Biochemist: The target is the MTTase N-terminal domain of tRNA-2-methylthio-N(6)-dimethylallyladenosine synthase from Carboxydothermus hydrogenoformans.

Target sequence: KSYYIITHGCQMNVHDSETIAGILESMGFVPSPEEKTADLIIINTCSVRETAENKVFTKIGELKKLKRENPDLVIGVGGCIPQQEKVAKRLLERFPHLDFIFGTHNLPELPKILERVFE

Starting nanobody, numbered sequentially: QVQLQESGGGLVQPGGSLRLSCAASGFTFPPHNMYWVRQAPEKGLEWVSTILRGGVNIYYKDSVKGRFTVSRDNAKNTLYLQMNSLKPEDAAQYYCATHGVVGDGREYRGQGTQVTVSS

The two are predicted to dock like this:
């Protein structure tokens, strides 16, 4: 199975994306060269500011089209934005196509989440 | 045919408990996020809880948090809502729901089960 990470935000979030990639590769995932061919897309978010939130919401909406074309596509959102429960609830209310969410504090749960999602 | 069939409603005193079940058939249940909504005559349709396909990401409306527990059994194609410490405000028709079952983006809801809380 292949993955693609979309990193939104500052330079510090690049480190978190590298950590996520390491977890995925330890589980046997391989990087995908593009979004369209990935089995898993993770949007890694950096900021809880409302303007950054809107950019992430726009990207999630764009990925909805890919999931319609490929229902097996798994889409997750991680990082600082979904760290707040209020924001996570809004994400799920607007984007019922999201398959999982994780925050910076529960990154170690990502393997369990993925095992359950991929059966 | 896609079916969601709720059961377990009834009449209970304030402070009592009920366990609702939602049996799914006619589609592949495990890949779908599931949620509970409820409807009282004066309030319209109100979101109660969401559980994502992996069973790890779980969210509740604030007024039911700590009292309600959502769970799912993907092997039995069944969604559950354990409702404890019921209040008159919880009286409603309860529906389980999902999106995009046949790739159409539509919300699918069952017929509902009635929860009545009376002193």

All structures and effects on binding here are computed rather than measured. What does G to Y at binder position 105 do?

Structural biologist: Predicted binding is sharply reduced. G105, in CDR3, has no steady target contact, and the tyrosine candidate cannot be placed reliably on the target, so the contacts leave the drop unexplained.

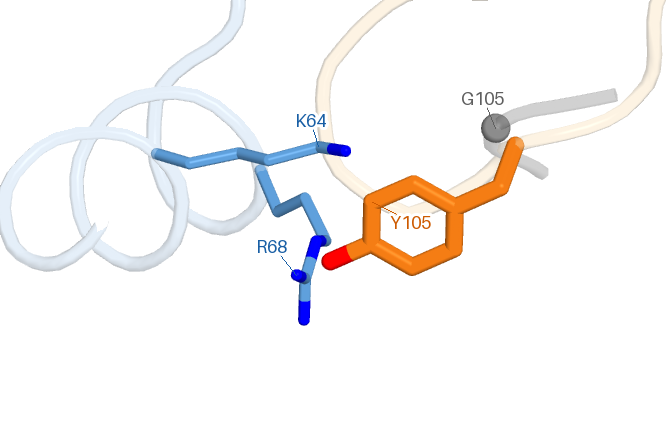
G to Y at position 105, overlaid on the earlier pose, with the old residue gray, the new orange, and target K64 and R68 blue. Only one of the repeated predictions is pictured each time, with dashes for its possible hydrogen bonds; the text follows the consensus of the predictions, so the two can differ.

Biochemist: What about R to A at position 53?

Structural biologist: That candidate comes out far behind in the prediction, with no trustworthy pose. In CDR2, R53 forms a salt bridge with target D99 and a hydrogen bond to the backbone of V117, and packs against both. Alanine probably lacks the reach and charge to replace it.

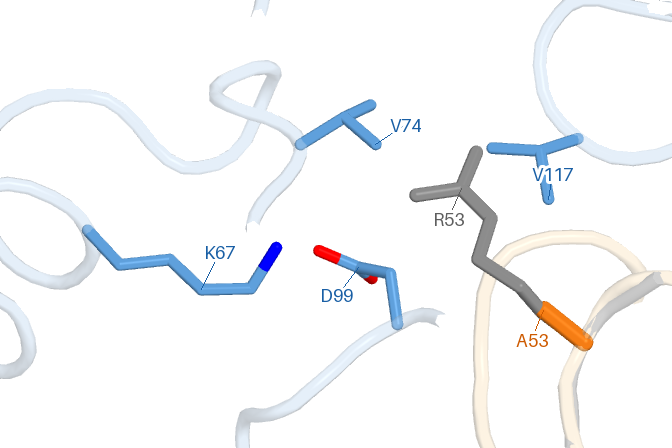
R to A at position 53, overlaid on the earlier pose beside target K67, D99 and V117.

Biochemist: And P to K at position 31?

Structural biologist: Computed binding goes up substantially. The CDR1 proline has no consistent partner, whereas lysine forms a salt bridge with D72 in a target loop. That charge pair plausibly explains the gain. This candidate becomes the template, the design on which further substitutions are made.

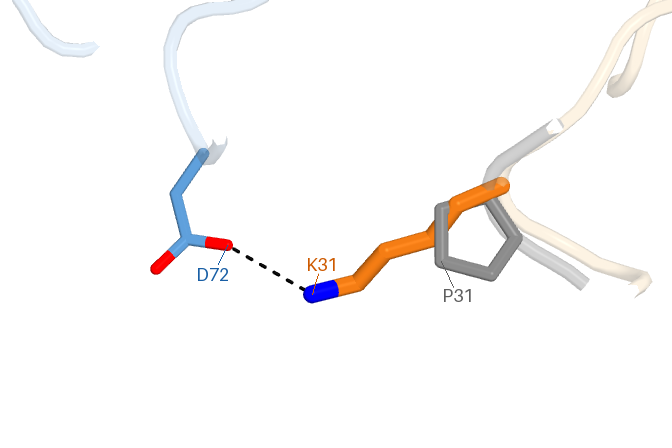
P to K at position 31, with target D72.

Biochemist: How does N to S at position 57 fare?

Structural biologist: It underperforms badly in silico. N57, in CDR2, rests against target I101 and hydrogen-bonds to its backbone. Serine may be too short to reach that strand, though its candidate's placement is too uncertain to tell.

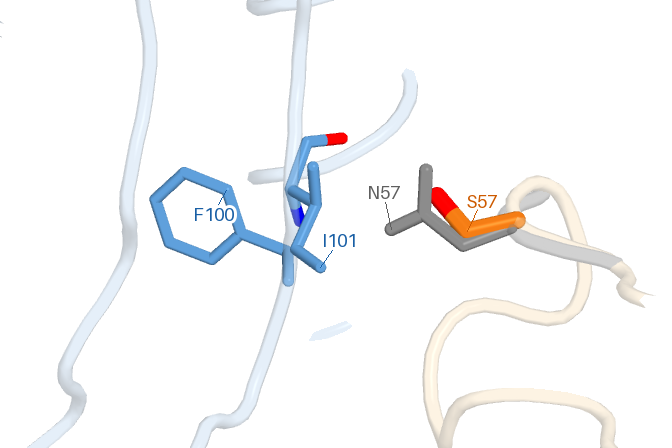
N to S at position 57, overlaid on the earlier pose near target F100 and I101.

Biochemist: What does G to Y at position 105 do with K31 present?

Structural biologist: Predicted binding is essentially unchanged. Unlike glycine, tyrosine lies against target K64, P96 and H97, but binder N33 loses its hydrogen bond to the P96 backbone. These effects may cancel, and the template keeps glycine. The same substitution can evidently behave differently in different backgrounds.

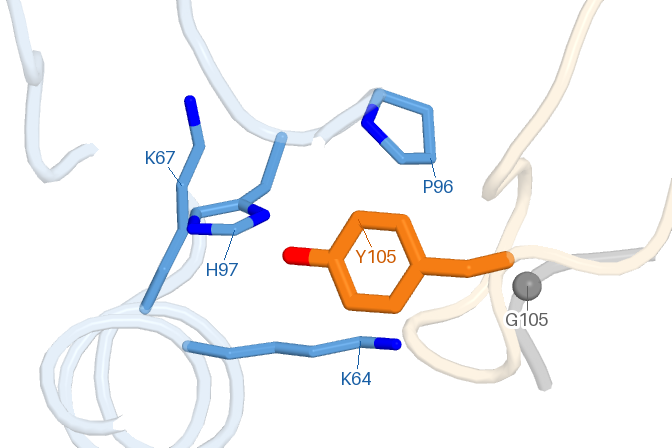
G to Y at position 105, with target K64, P96 and H97.

Biochemist: Suppose we combine Y to T at position 59 with H to G at position 99?

Structural biologist: This is expected to be a much weaker binder, and no dependable complex emerges. Y59 covers target helix residues E85, A88, K89 and L92, while H99 touches target P96. Smaller residues probably sacrifice that packing, but their separate effects are unknown.

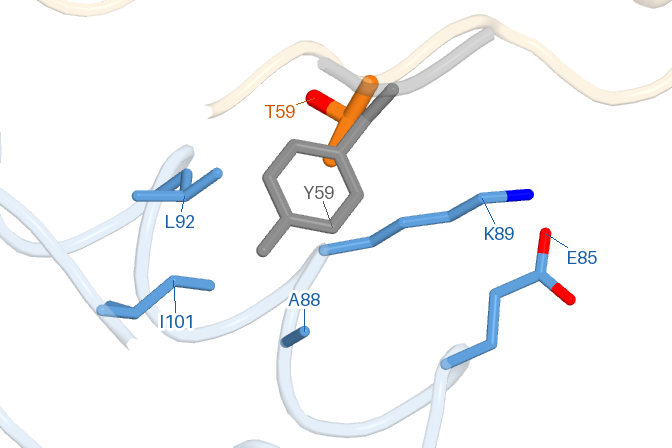
Y to T at position 59, with target E85, A88, K89 and L92.

Biochemist: And P to R at position 30 together with G to Y at position 105?

Structural biologist: The pair outperforms the template in silico. R30 hydrogen-bonds to the backbone of target E119, where proline has no lasting contact. Y105 again meets target K64, P96 and H97, and binder N33 again loses its bond to P96. Since tyrosine alone is neutral, the change at 30 seems to matter, by itself or in combination. Both substitutions enter the template.

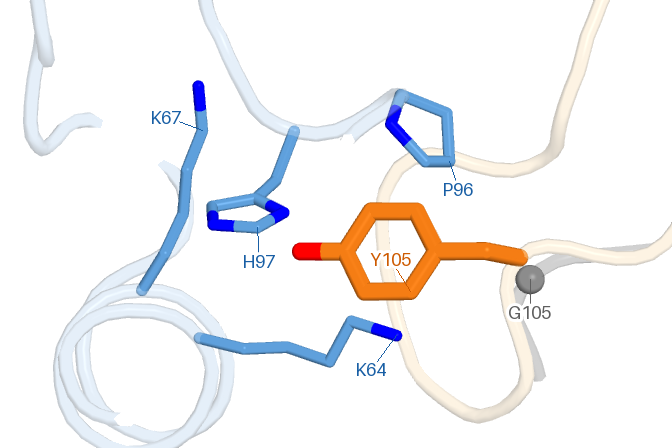
G to Y at position 105 in the paired candidate, with target K64, P96 and H97.

Biochemist: What happens with V to W at position 56?

Structural biologist: It comes out about level in the prediction. Valine, in CDR2, sits against target helix residues K112 and I113. Tryptophan keeps those contacts and adds packing and a hydrogen bond with E109, for no apparent benefit. Valine stays.

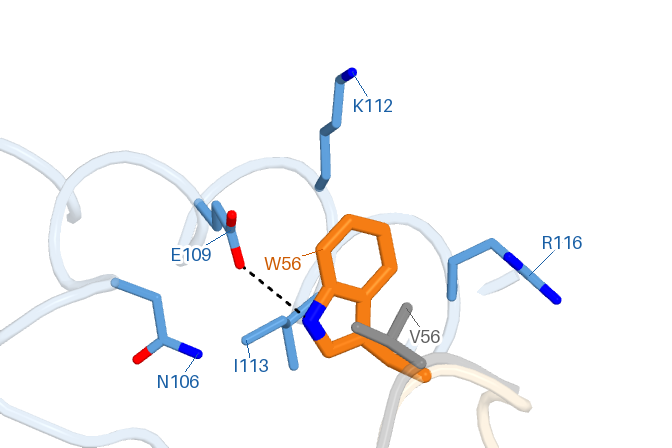
V to W at position 56, with target E109, K112 and I113.

Biochemist: How about N to Q at position 57 plus H to Y at position 99?

Structural biologist: Computed binding goes down steeply. Glutamine keeps the backbone bond to target I101 but packs against F100 and I113 instead, while tyrosine touches P96 as histidine does. Other binder residues shift: V56 trades target I113 for R116, Y59 trades E85 for I101, and V102 loses P71. This candidate cannot tell us which substitution is responsible.

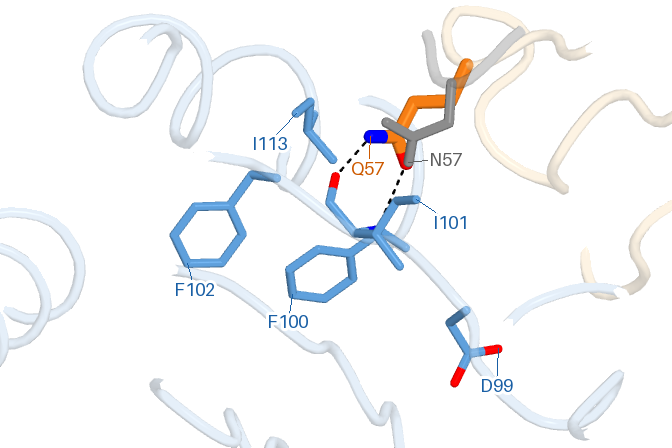
N to Q at position 57, with target F100, I101 and I113.

Biochemist: And H to Y at position 99 alone?

Structural biologist: Predicted binding is greatly reduced, so this substitution could account for the previous result. Either ring contacts target P96. Binder N33 regains its bond to that residue's backbone, while binder V102 loses contact with target P71. The larger ring may disturb CDR3, but these modest shifts hardly explain so large a loss.

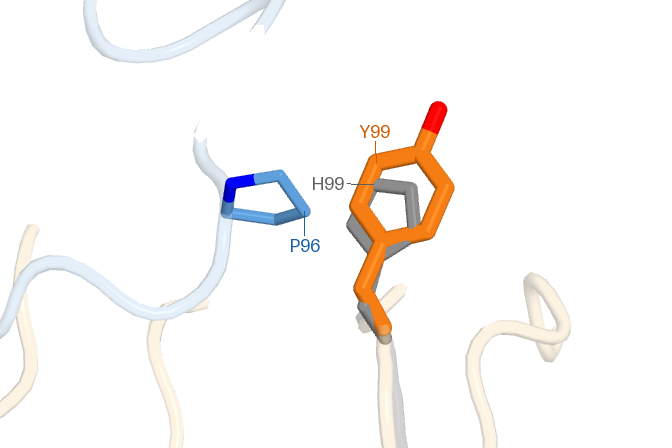
H to Y at position 99, with target P96.

Biochemist: What does V to Q at position 56 give?

Structural biologist: A candidate that falls far behind in the prediction and has no convincing docked arrangement. Valine and tryptophan both pack against target K112 and I113, which suggests that this spot needs hydrophobic surface that polar glutamine supplies poorly.

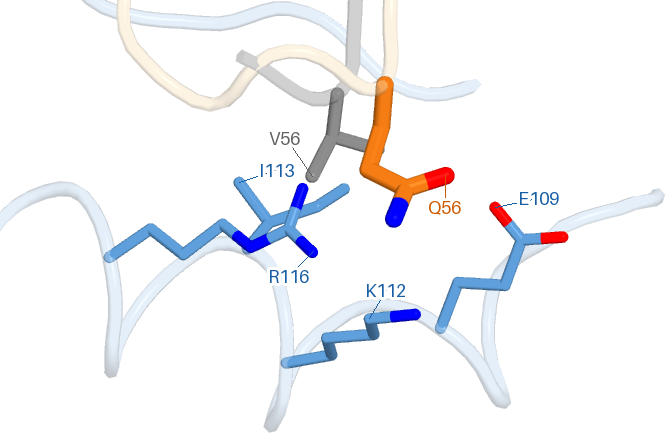
V to Q at position 56, with target E109, K112 and I113.

Biochemist: What about N to W at position 57?

Structural biologist: It is expected to bind far more weakly, and its position on the target is unresolved. A bulky indole probably cannot reproduce asparagine's close fit and hydrogen bond at the target's I101 backbone.

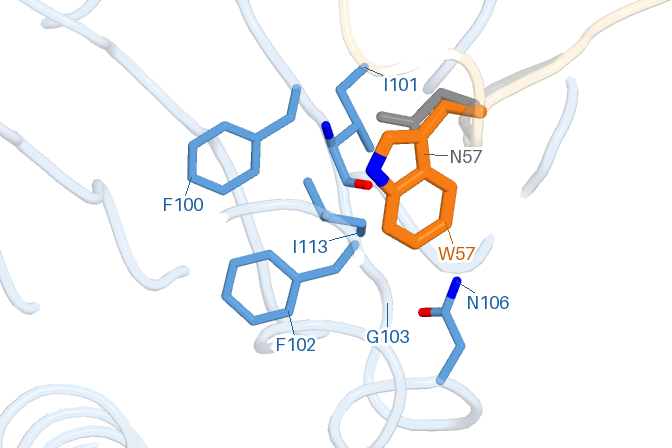
N to W at position 57, overlaid on the earlier pose near target F100, I101 and F102.

Biochemist: And R to Y at position 53?

Structural biologist: This underperforms heavily in silico, without a reliable binding geometry. Tyrosine is large but, like alanine, cannot form the salt bridge with target D99. Arginine's charge and flexible reach appear to matter more than bulk alone.

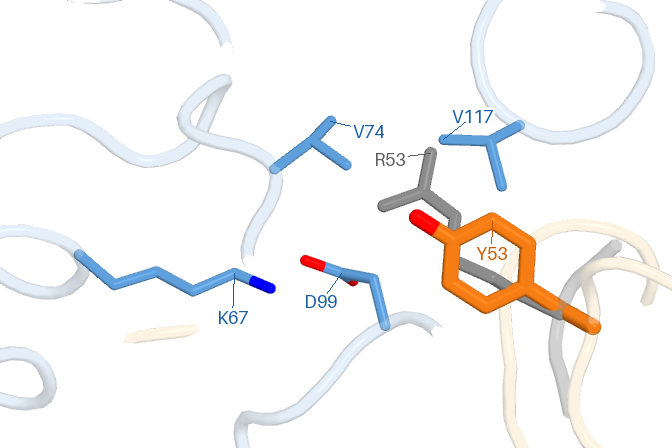
R to Y at position 53, with target K67, D99 and V117.

Biochemist: How does Y to D at position 105 fare?

Structural biologist: Predicted binding is improved. Tyrosine's packing against target K64, P96 and H97 gives way to a salt bridge with K64. Binder N33 recovers its bond to the P96 backbone, and the backbone of binder G100 gains one to H97. A small acidic residue seems to suit this basic patch, even though binder D62 now sits near the like charge of target E85. The template takes D105.

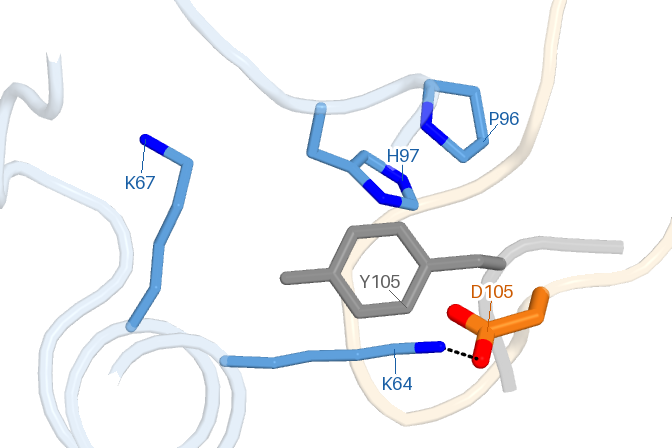
Y to D at position 105, with target K64, K67, P96 and H97.

Biochemist: What follows from V to T at position 102?

Structural biologist: Computed binding goes down. This CDR3 valine nestles against target K64, K67, R68 and H97. Threonine holds no steady contact, and binder G100 loses its bond to H97. The two side chains have similar shapes, so the hydroxyl may be a poor match for the hydrocarbon stems of those lysines and arginine.

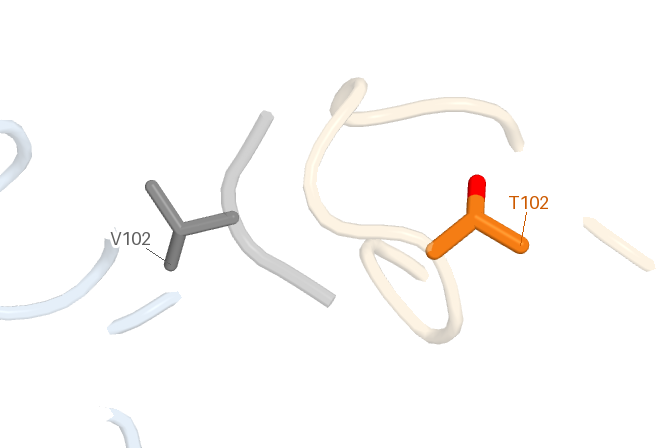
V to T at position 102, with the old binder overlaid on the new pose.

Biochemist: And V to W at position 102?

Structural biologist: It comes out behind in the prediction. Tryptophan keeps none of valine's packing, and the G100 bond disappears again, although binder D105 gains a salt bridge with target R68. Taken with threonine, this suggests that the site needs a side chain both compact and nonpolar.

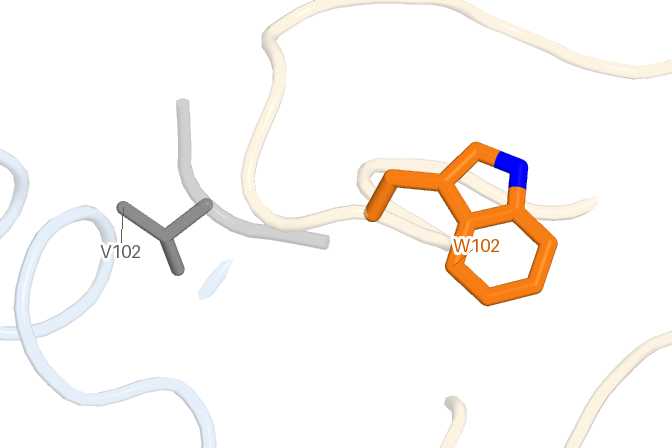
V to W at position 102, with the old binder overlaid on the new pose.

Biochemist: What about R to S at position 30?

Structural biologist: Predicted binding is about the same. In this template arginine only grazes target E119, and serine has no regular partner. The earlier gain may therefore owe more to removing proline's backbone constraint than to adding arginine. R30 stays.

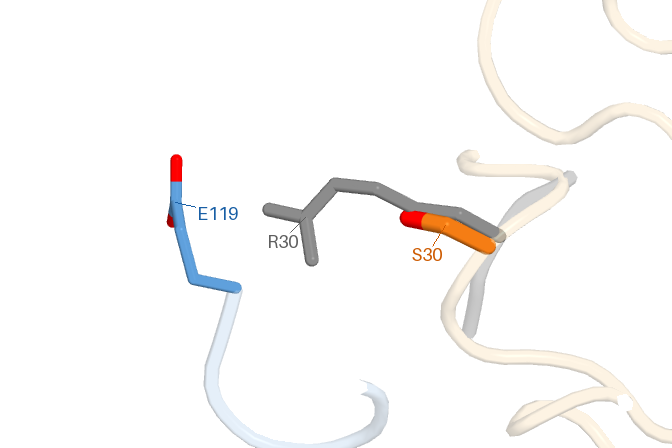
R to S at position 30, with target E119.

Biochemist: Which candidate leads overall?

Structural biologist: The one with P to R at position 30, P to K at position 31 and G to D at position 105. It is expected to be a much stronger binder than the start, and its interface is predicted with confidence.

Its sequence: QVQLQESGGGLVQPGGSLRLSCAASGFTFRKHNMYWVRQAPEKGLEWVSTILRGGVNIYYKDSVKGRFTVSRDNAKNTLYLQMNSLKPEDAAQYYCATHGVVGDDREYRGQGTQVTVSS

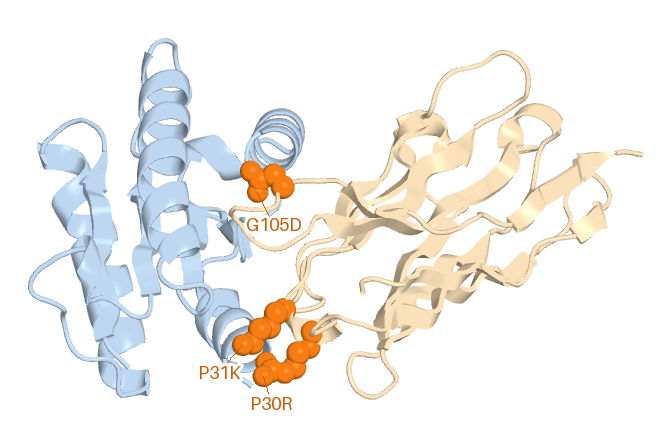
The final complex, with the target pale blue, the binder pale orange, and substituted side chains R30, K31 and D105 as orange spheres.

Biochemist: So what does this target want from a binder?

Structural biologist: The predictions favor complementary charges around a snugly packed center. Binder K31 and R53 pair with target D72 and D99, and binder D105 with target K64. Framework residues D62 and K65 pair with target K89 and E85, though no candidate tests them.

For packing, they favor a hydrophobic side chain at 56 against target K112 and I113, and compact valine at 102 against the basic helix. Asparagine at 57 suits the target's I101 backbone, and histidine at 99 suits P96. Tyrosine at 59 spans the target helix from E85 to L92, although its contribution is never isolated. Binder N33, W47, L52, Y60 and G100 supply further packing and hydrogen bonds involving backbone atoms. Position 30 accepts arginine or serine.

The predictions argue against proline at 31, losing arginine at 53, glutamine at 56, serine or tryptophan at 57, tyrosine at 99, shrinking 59 and 99 together, and polarity or bulk at 102. Extra contacts from a large aromatic ring do not by themselves improve computed binding.